# Shaping a nanobody against a DksA C4-type domain-containing protein

A methionine lies at the heart of a mostly helical site on the target, a DksA C4-type domain-containing protein from Gammaproteobacteria. The binder is a nanobody, and both chains are numbered sequentially as shown, without an antibody numbering scheme. All structures and outcomes here are computed, so statements about binding describe predicted interface quality, untested by experiment.

Target sequence: MMSQMRENLLDAIGTTYQQLSSAMERGEAVHARSALSKIKLLKEKLVSAREEEKNRYLHASNSEQSCLLCKDEDDHSVVVQAWNSCEGCEVTRFRSMEAAKQALQSGGYVSMSMI

Starting nanobody: QVQLQESGGGLVQAGGSLRLSCAASERTFRIILMGWFRQGPGKEREFAAAIISEDDDTYYADSVKGRFTISRDNDKNTVYLQMNSLKPDDTAVYYCAALAPPRGSSSSGNDVSVYWGQGTQVTVSS

The two are predicted to dock like this:
Amino acid sequence: MMSQMRENLLDAIGTTYQQLSSAMERGEAVHARSALSKIKLLKEKLVSAREEEKNRYLHASNSEQSCLLCKDEDDHSVVVQAWNSCEGCEVTRFRSMEAAKQALQSGGYVSMSMI
Amino acid sequence: QVQLQESGGGLVQAGGSLRLSCAASERTFRIILMGWFRQGPGKEREFAAAIISEDDDTYYADSVKGRFTISRDNDKNTVYLQMNSLKPDDTAVYYCAALAPPRGSSSSGNDVSVYWGQGTQVTVSS
């Protein structure tokens, strides 16, 4: 799912660059600026999607188990929200991002950014 | 008005390299995007490469990707096109283009135009 979203964004960026160059060739300056603005928005979405992937984990042997890591802004701890389709959401708190990642790796999870 | 002047064209053997320059009359911070287009004999003008002034991101046509590199002088109104591994099919007049607001127009950010240079001939012999 995250891989498909990233691919869709990359495809849209590529298509919009083609629209930008075509508008430039035709002297359609307003359309060229609009295409450039769209490219900026798509790049921002791509950055956000990549950051979300770094914080999302899937269980290597059970794709219905996933986790999301969130940094708590108040005390700087890291909250892991773990989903199981049958049992719902389970929340575990760690002192650091590194401790949370080590616990997830020990539990058989892999980062979405590594897939 | 933005005025663009290309230089660096010439005759080169296949496999060789050339570097094109495009000097703009206006500082690059007002120019939104600069790029290169080319027109070969009996062909329509086509896009080659562009650089976005805000973030220096670049974009290339598939036909030149990996062989051509566009870059910008941070202090100057100049954009460069480094052309390596040239082929006879790269023979064309190369035009610099820019997207920028017109000089002296009311600038709400909606008033933009496309500007073109006069072109510089690149000839690649086999």

That methionine, Met24, meets the nanobody's Leu33, Phe37, Leu99 and Val114. Acidic side chains in the binder's CDR2 loop pair with target Lys40 and Lys43, while CDR3 lies against target Arg33. Each mutant is made from and compared with the current lead, initially the starting nanobody.

## L99P

What happens when proline replaces Leu99 in CDR3?

The mutant is predicted to bind far worse and is set aside. Leu99 rests against target Met24, Ala29, Ala32 and Arg33, whereas the proline version cannot be placed reliably on the target. Proline has less reach and restricts the backbone, so it probably costs both nonpolar packing and loop shape.

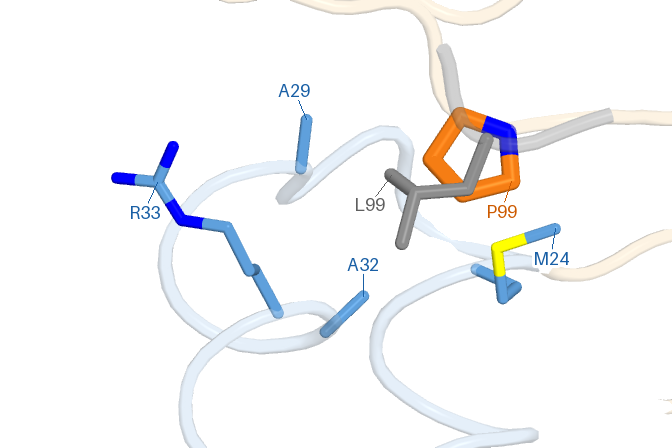
L99P is overlaid on the earlier pose, with the old side chain gray, the new one orange, and target Met24, Ala29, Ala32 and Arg33 blue. Throughout, dashed lines are the polar contacts of just the one model drawn; the text follows the consensus of the predictions, so the two can differ.

## I52W, D57E, G109D and S113D

How do two larger CDR2 side chains and two new CDR3 aspartates fare?

Computed binding goes down sharply, and the current lead stays. In that lead, Ile52 touches target Tyr17 and Leu36, and Asp57 bonds with target Tyr17 and Lys43. The Gly109 backbone hydrogen-bonds to target Arg33, while Ser113 grazes target Ala29. The mutant has no dependable binding geometry. Crowding by tryptophan is plausible, but any of the substitutions could contribute.

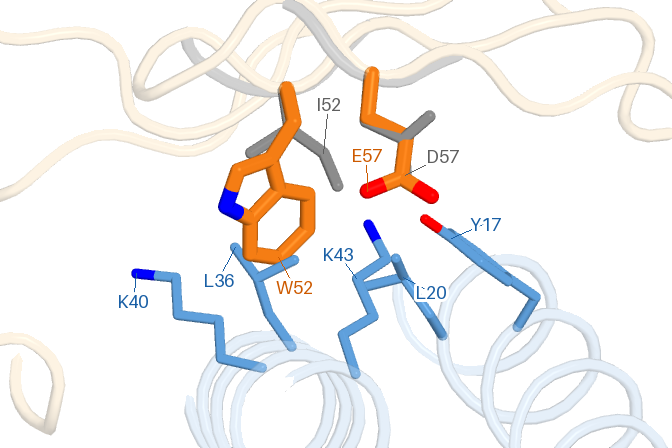
I52W and D57E are overlaid on the earlier pose beside target Tyr17, Leu20, Leu36, Lys40 and Lys43.

## L33V, N110D and V112T

What follows from a shorter CDR1 side chain and a more polar CDR3?

Predicted affinity is about the same, so the substitutions are not kept. Leu33 contacts target Leu20 and Met24, while Val33 contacts Met24 and Leu36. Thr112 keeps valine's contact with target Arg33 but loses Ala29 and Val30, and position 110 goes from marginal contact to nothing lasting. Gains elsewhere may compensate: binder Arg45 hydrogen-bonds to the target's Glu25 backbone, and binder Asp57 settles against target Lys43.

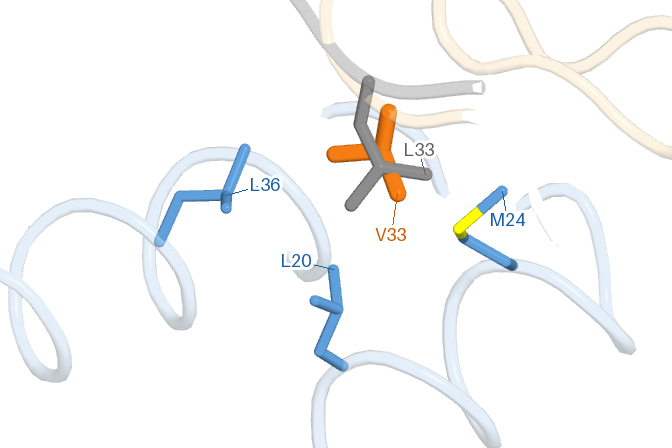
L33V is shown with target Leu20, Met24 and Leu36.

## I32L, Y59F and S107E

How does the nanobody respond to one substitution in each CDR?

It is predicted to bind better, and this mutant becomes the current lead. Leu32 leans on target Arg33, which isoleucine only brushes. Phe59 keeps tyrosine's contact with target Tyr17 and adds Leu20, suggesting that a ring without a hydroxyl suits this nonpolar patch. Position 107 makes no lasting contact in either form. Elsewhere, binder Glu54 gains packing with target Lys40, and binder Ile52 loses target Tyr17. No single substitution can take the credit.

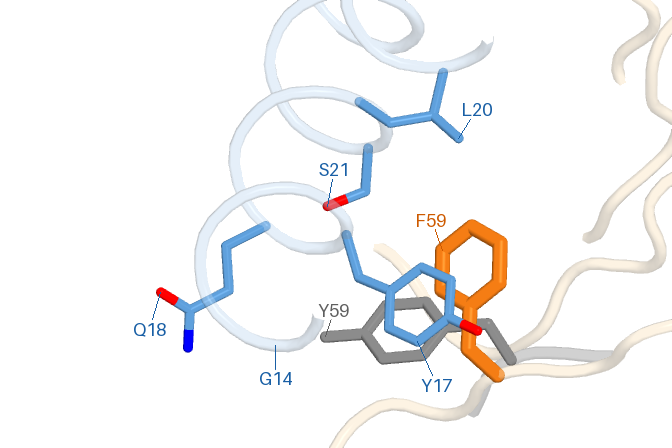
Y59F is shown among target Gly14, Tyr17, Gln18, Leu20 and Ser21.

## L33K, E54K, A98V and V114N

What do lysines in CDR1 and CDR2 do alongside valine and asparagine in CDR3?

The modelled interaction gets much weaker, and the mutant is dropped. In the current lead, Leu33 and Val114 both cover target Met24, Ala98 skims it, and Glu54 forms a salt bridge with target Lys40. No trustworthy arrangement emerges for the mutant. Likely liabilities are polar groups beside the methionine and a positive charge facing Lys40.

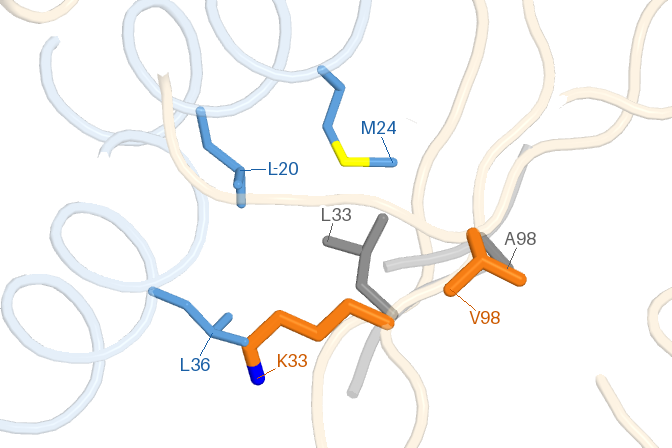
L33K and A98V are superimposed on the earlier pose near target Leu20, Met24 and Leu36.

## L32E, L33F and D57E

What comes of an acid and an aromatic ring in CDR1, plus a longer acid in CDR2?

Predicted affinity is lower, so the current lead stands. Glu32 turns leucine's packing against target Arg33 into a salt bridge, and Phe33 keeps target Met24 and Leu36 but loses Leu20. Glu57 gives up aspartate's hydrogen bond to target Tyr17 and salt bridge to Lys43. Its charge is unchanged, so length may matter there, although the accompanying substitutions cloud that inference.

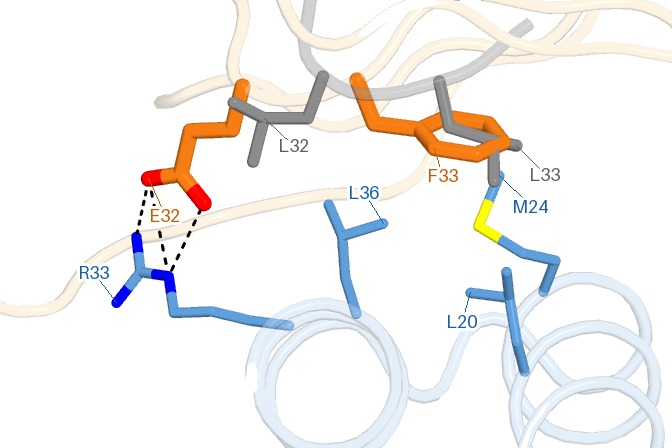
L33F and L32E appear with target Leu20, Met24, Arg33 and Leu36.

## S106G

What is the effect of removing the Ser106 side chain in CDR3?

Computed binding is essentially unchanged, and serine stays. Neither residue holds a steady contact with the target in this design, which may explain the tolerance.

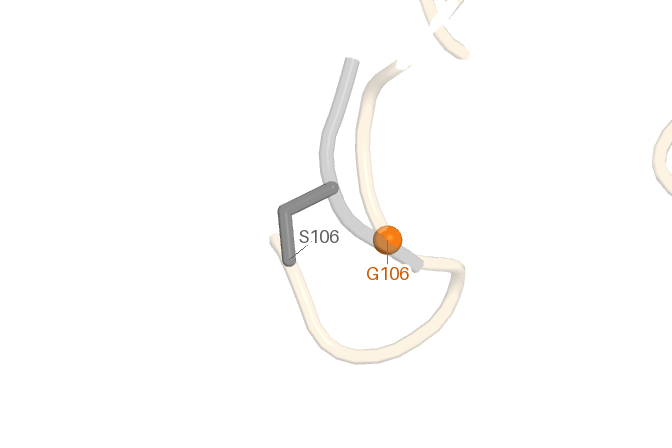
S106G is shown with no target residue near enough to draw.

## L33V, N110K, V112G and S113E

How does valine at CDR1 position 33 fare with a different set of CDR3 substitutions?

This mutant is predicted to bind more tightly and takes over as the current lead. Val33 retains target Met24 and Leu36 while releasing Leu20. Lys110 loses asparagine's contacts with target Arg33, Gly112 sheds most of valine's packing, and position 113 still only grazes target Ala29.

Meanwhile, the unchanged binder Asp111 gains packing against target Val30 and a backbone hydrogen bond to Arg33. Glycine may let the loop settle differently, but the benefit belongs to the whole set.

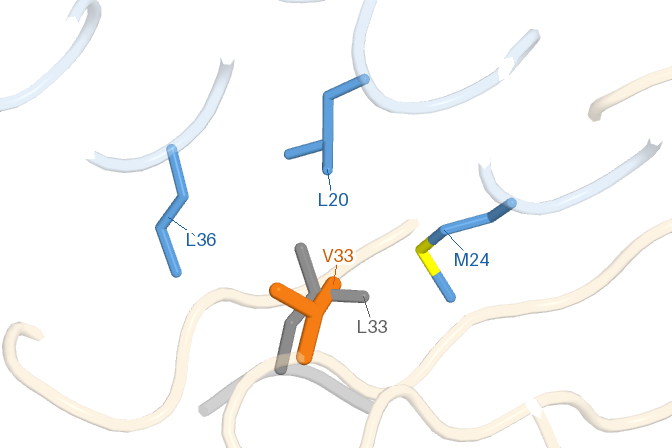
L33V appears beside target Leu20, Met24 and Leu36.

## F59Y, G112T and E113T

What if tyrosine returns to CDR2 while two threonines enter CDR3?

The mutant is predicted to bind more weakly and is not kept. Tyr59 still meets target Tyr17 but trades Leu20 for the polar Gln18. Positions 112 and 113 remain at the fringe of the interface, yet binder Asp111 loses its hold on target Val30 and Arg33. Either the restored hydroxyl or a shifted CDR3 could be responsible.

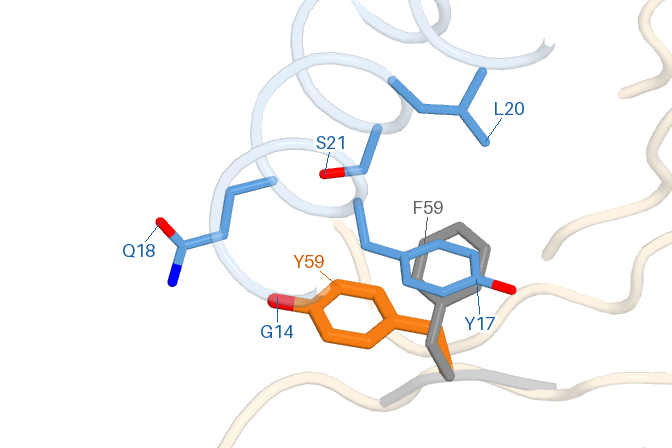
F59Y is shown among target Gly14, Tyr17, Gln18, Leu20 and Ser21.

## D56G

What does glycine do in place of Asp56 in CDR2?

Computed binding goes down, so aspartate stays. Neither residue steadily touches the target, but neighbouring Asp57 loses its packing against target Lys43. The effect seems indirect, perhaps through a looser loop or less negative charge near the target's lysines.

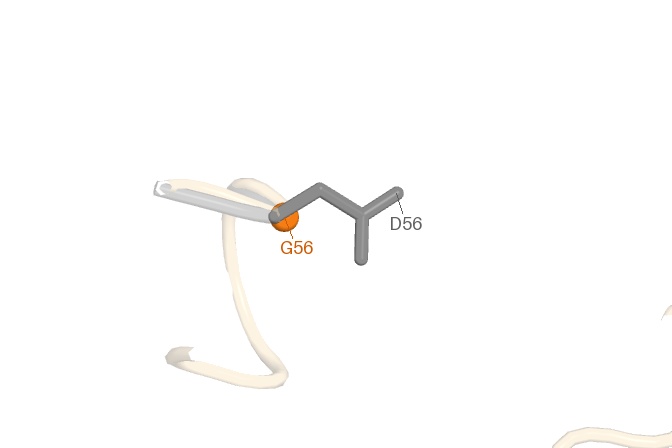
D56G is shown with no target residue within drawing range.

## P101A

How does alanine compare with proline at CDR3 position 101?

The modelled interaction gets stronger, making this mutant the current lead. Proline has no lasting target contact, and alanine only brushes target Arg33. However, binder Ser106 and Glu107 gain backbone hydrogen bonds to that arginine, and binder Phe37 regains target Met24, though binder Asp111 leaves target Val30. Removing the proline ring probably lets the loop turn its carbonyls toward arginine's hydrogen-bond donors.

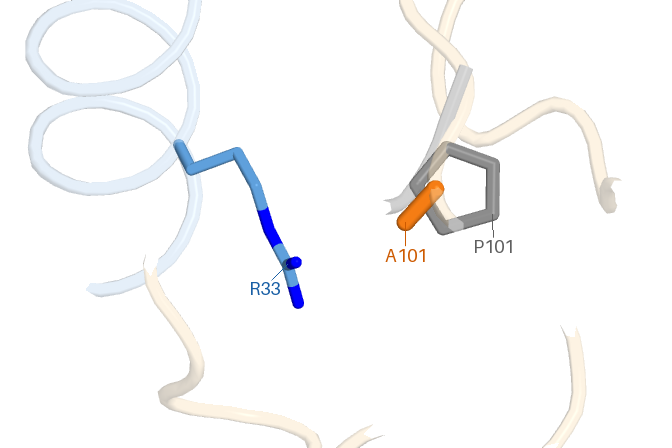
P101A is shown beside target Arg33.

## S106T

What happens when Ser106 in CDR3 becomes threonine?

Predicted affinity holds roughly level, and the current lead is retained. Both residues hydrogen-bond to target Arg33 through the backbone, so the added methyl group plausibly matters little. Binder Lys110 loses a contact with target Val30 at no evident cost.

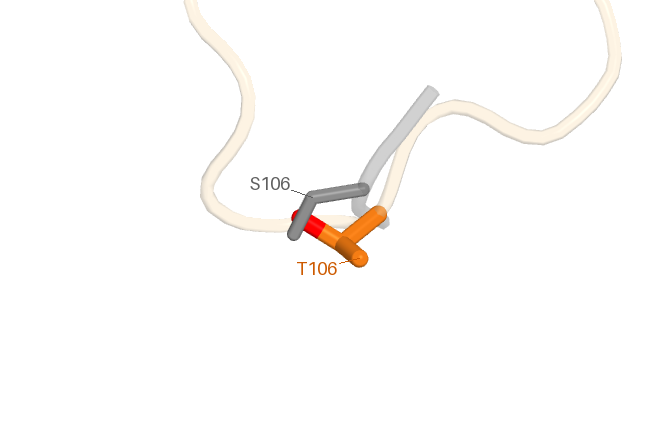
S106T appears with no target residue close enough to include.

## L32Y, D55V, G109L and D111H

How does the design fare with two residues enlarged and two aspartates replaced across the CDRs?

It is predicted to bind far worse, and none of the substitutions is kept. Val55 cannot form aspartate's salt bridge with target Lys43. Tyr32 keeps target Leu36 but loses Arg33, and positions 109 and 111 lose their backbone hydrogen bonds to that arginine. Binder Leu99 also parts from target Met24 and Ala29. New contacts, including Leu109 against target Arg33 and Leu36, apparently cannot offset these losses.

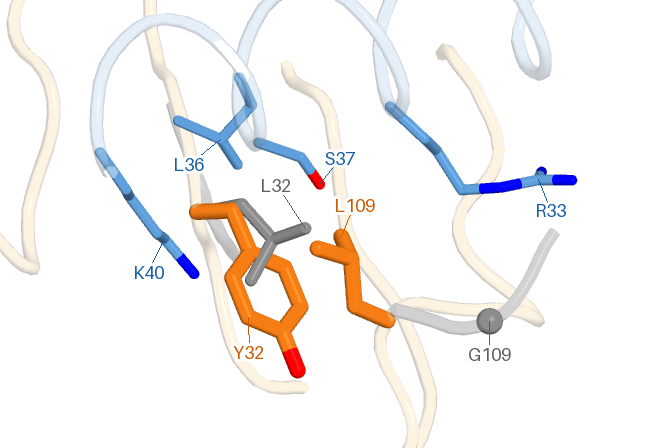
G109L and L32Y are shown near target Arg33, Leu36, Ser37 and Lys40, with the old binder overlaid on the new pose.

## R30Y, D57Y, D111G and V114I

What results from tyrosines in CDR1 and CDR2, with glycine and isoleucine in CDR3?

Predicted affinity is much lower, leaving the current lead in place. Tyr57 lies against target Tyr17 but lacks aspartate's hydrogen bond to it and salt bridge to Lys43. Gly111 preserves the backbone bond to target Arg33, while binder Glu107 and Gly109 lose theirs and Lys110 gains one. Ile114 adds target Glu28 to valine's contacts, and binder position 30 stays out of steady contact. The lost polar bonds are a likely cause.

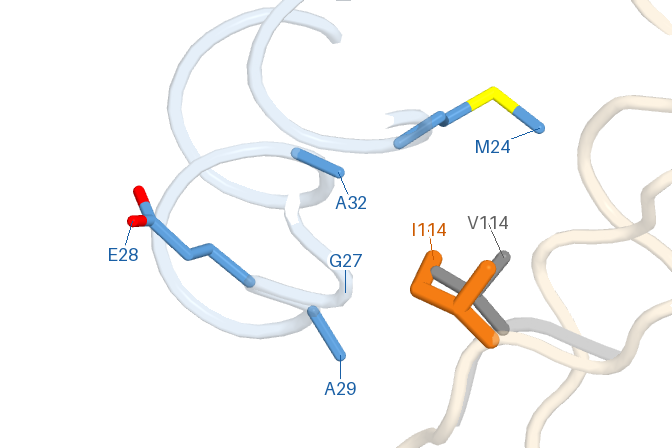
V114I is shown with target Met24, Gly27, Glu28, Ala29 and Ala32.

## F59V, A97W, L99W and A101D

What happens with valine in CDR2, and two tryptophans and an aspartate in CDR3?

Computed binding goes down steeply, and the mutant is discarded. In the current lead, Phe59 covers target Tyr17 and Leu20, and Leu99 fits among target Met24, Ala29, Ala32 and Arg33. Ala97 and Ala101 lightly touch target Met24 and Arg33, respectively. The mutant's placement is too uncertain to assign contacts, but the tryptophans may overfill the space around the methionine.

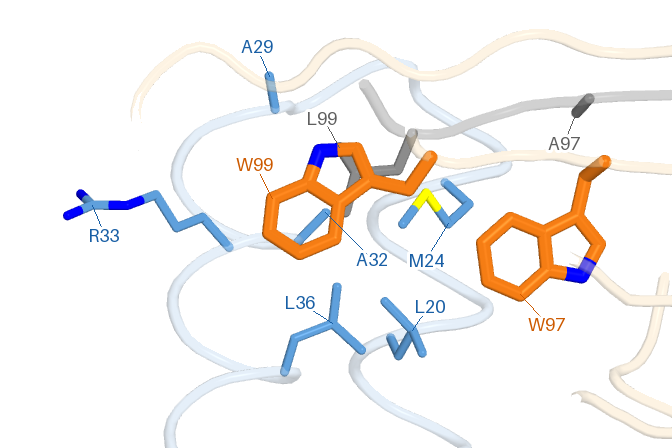
L99W and A97W appear with target Leu20, Met24, Ala29, Ala32, Arg33 and Leu36.

## The resulting nanobody

The best design overall is the lead established by P101A, which also carries I32L, L33V, Y59F, S107E, N110K, V112G and S113E. It is predicted to bind far better than the starting nanobody, and its interface is modelled with confidence.

Final sequence: QVQLQESGGGLVQAGGSLRLSCAASERTFRILVMGWFRQGPGKEREFAAAIISEDDDTFYADSVKGRFTISRDNDKNTVYLQMNSLKPDDTAVYYCAALAAPRGSSESGKDGEVYWGQGTQVTVSS

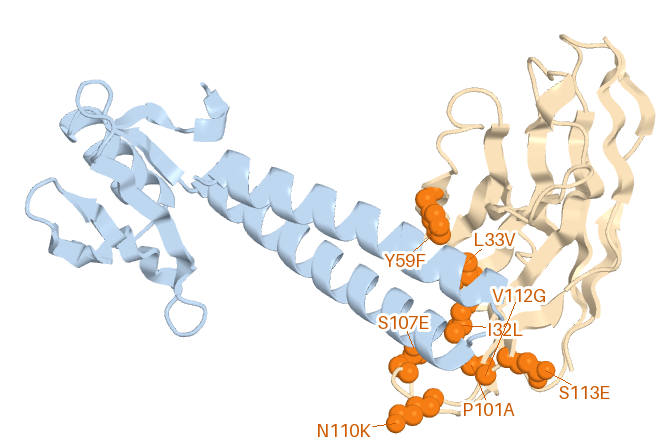
The whole final complex shows the target in pale blue and the binder in pale orange, with side chains that differ from the start as orange spheres.

## What this target wants from a binder

The predictions favor nonpolar cover around target Met24, supplied by binder Val33, Phe37, Leu99 and Val114. They also favor designs with Phe59 against target Tyr17 and Leu20, and with Leu32 and Ile52 against target Leu36. Framework Arg45 and Trp116 meet target Glu25, and Phe47 meets target Ser21, though no substitution probes them.

For target Lys40 and Lys43, the models prefer an acidic CDR2: Glu54, Asp55 and Asp57 form salt bridges, with Asp56 apparently in support. For target Arg33, they prefer a CDR3 that offers backbone hydrogen bonds from positions 106, 107, 109 and 111, with alanine rather than proline at 101.

The predictions argue against proline at binder position 99 and glycine at 56, each tested alone. With less certainty, because the evidence comes from combined substitutions, they also disfavor tryptophan at 52, 97 or 99, polar side chains at 33 or 114, removing the CDR2 acids, and lengthening Asp57.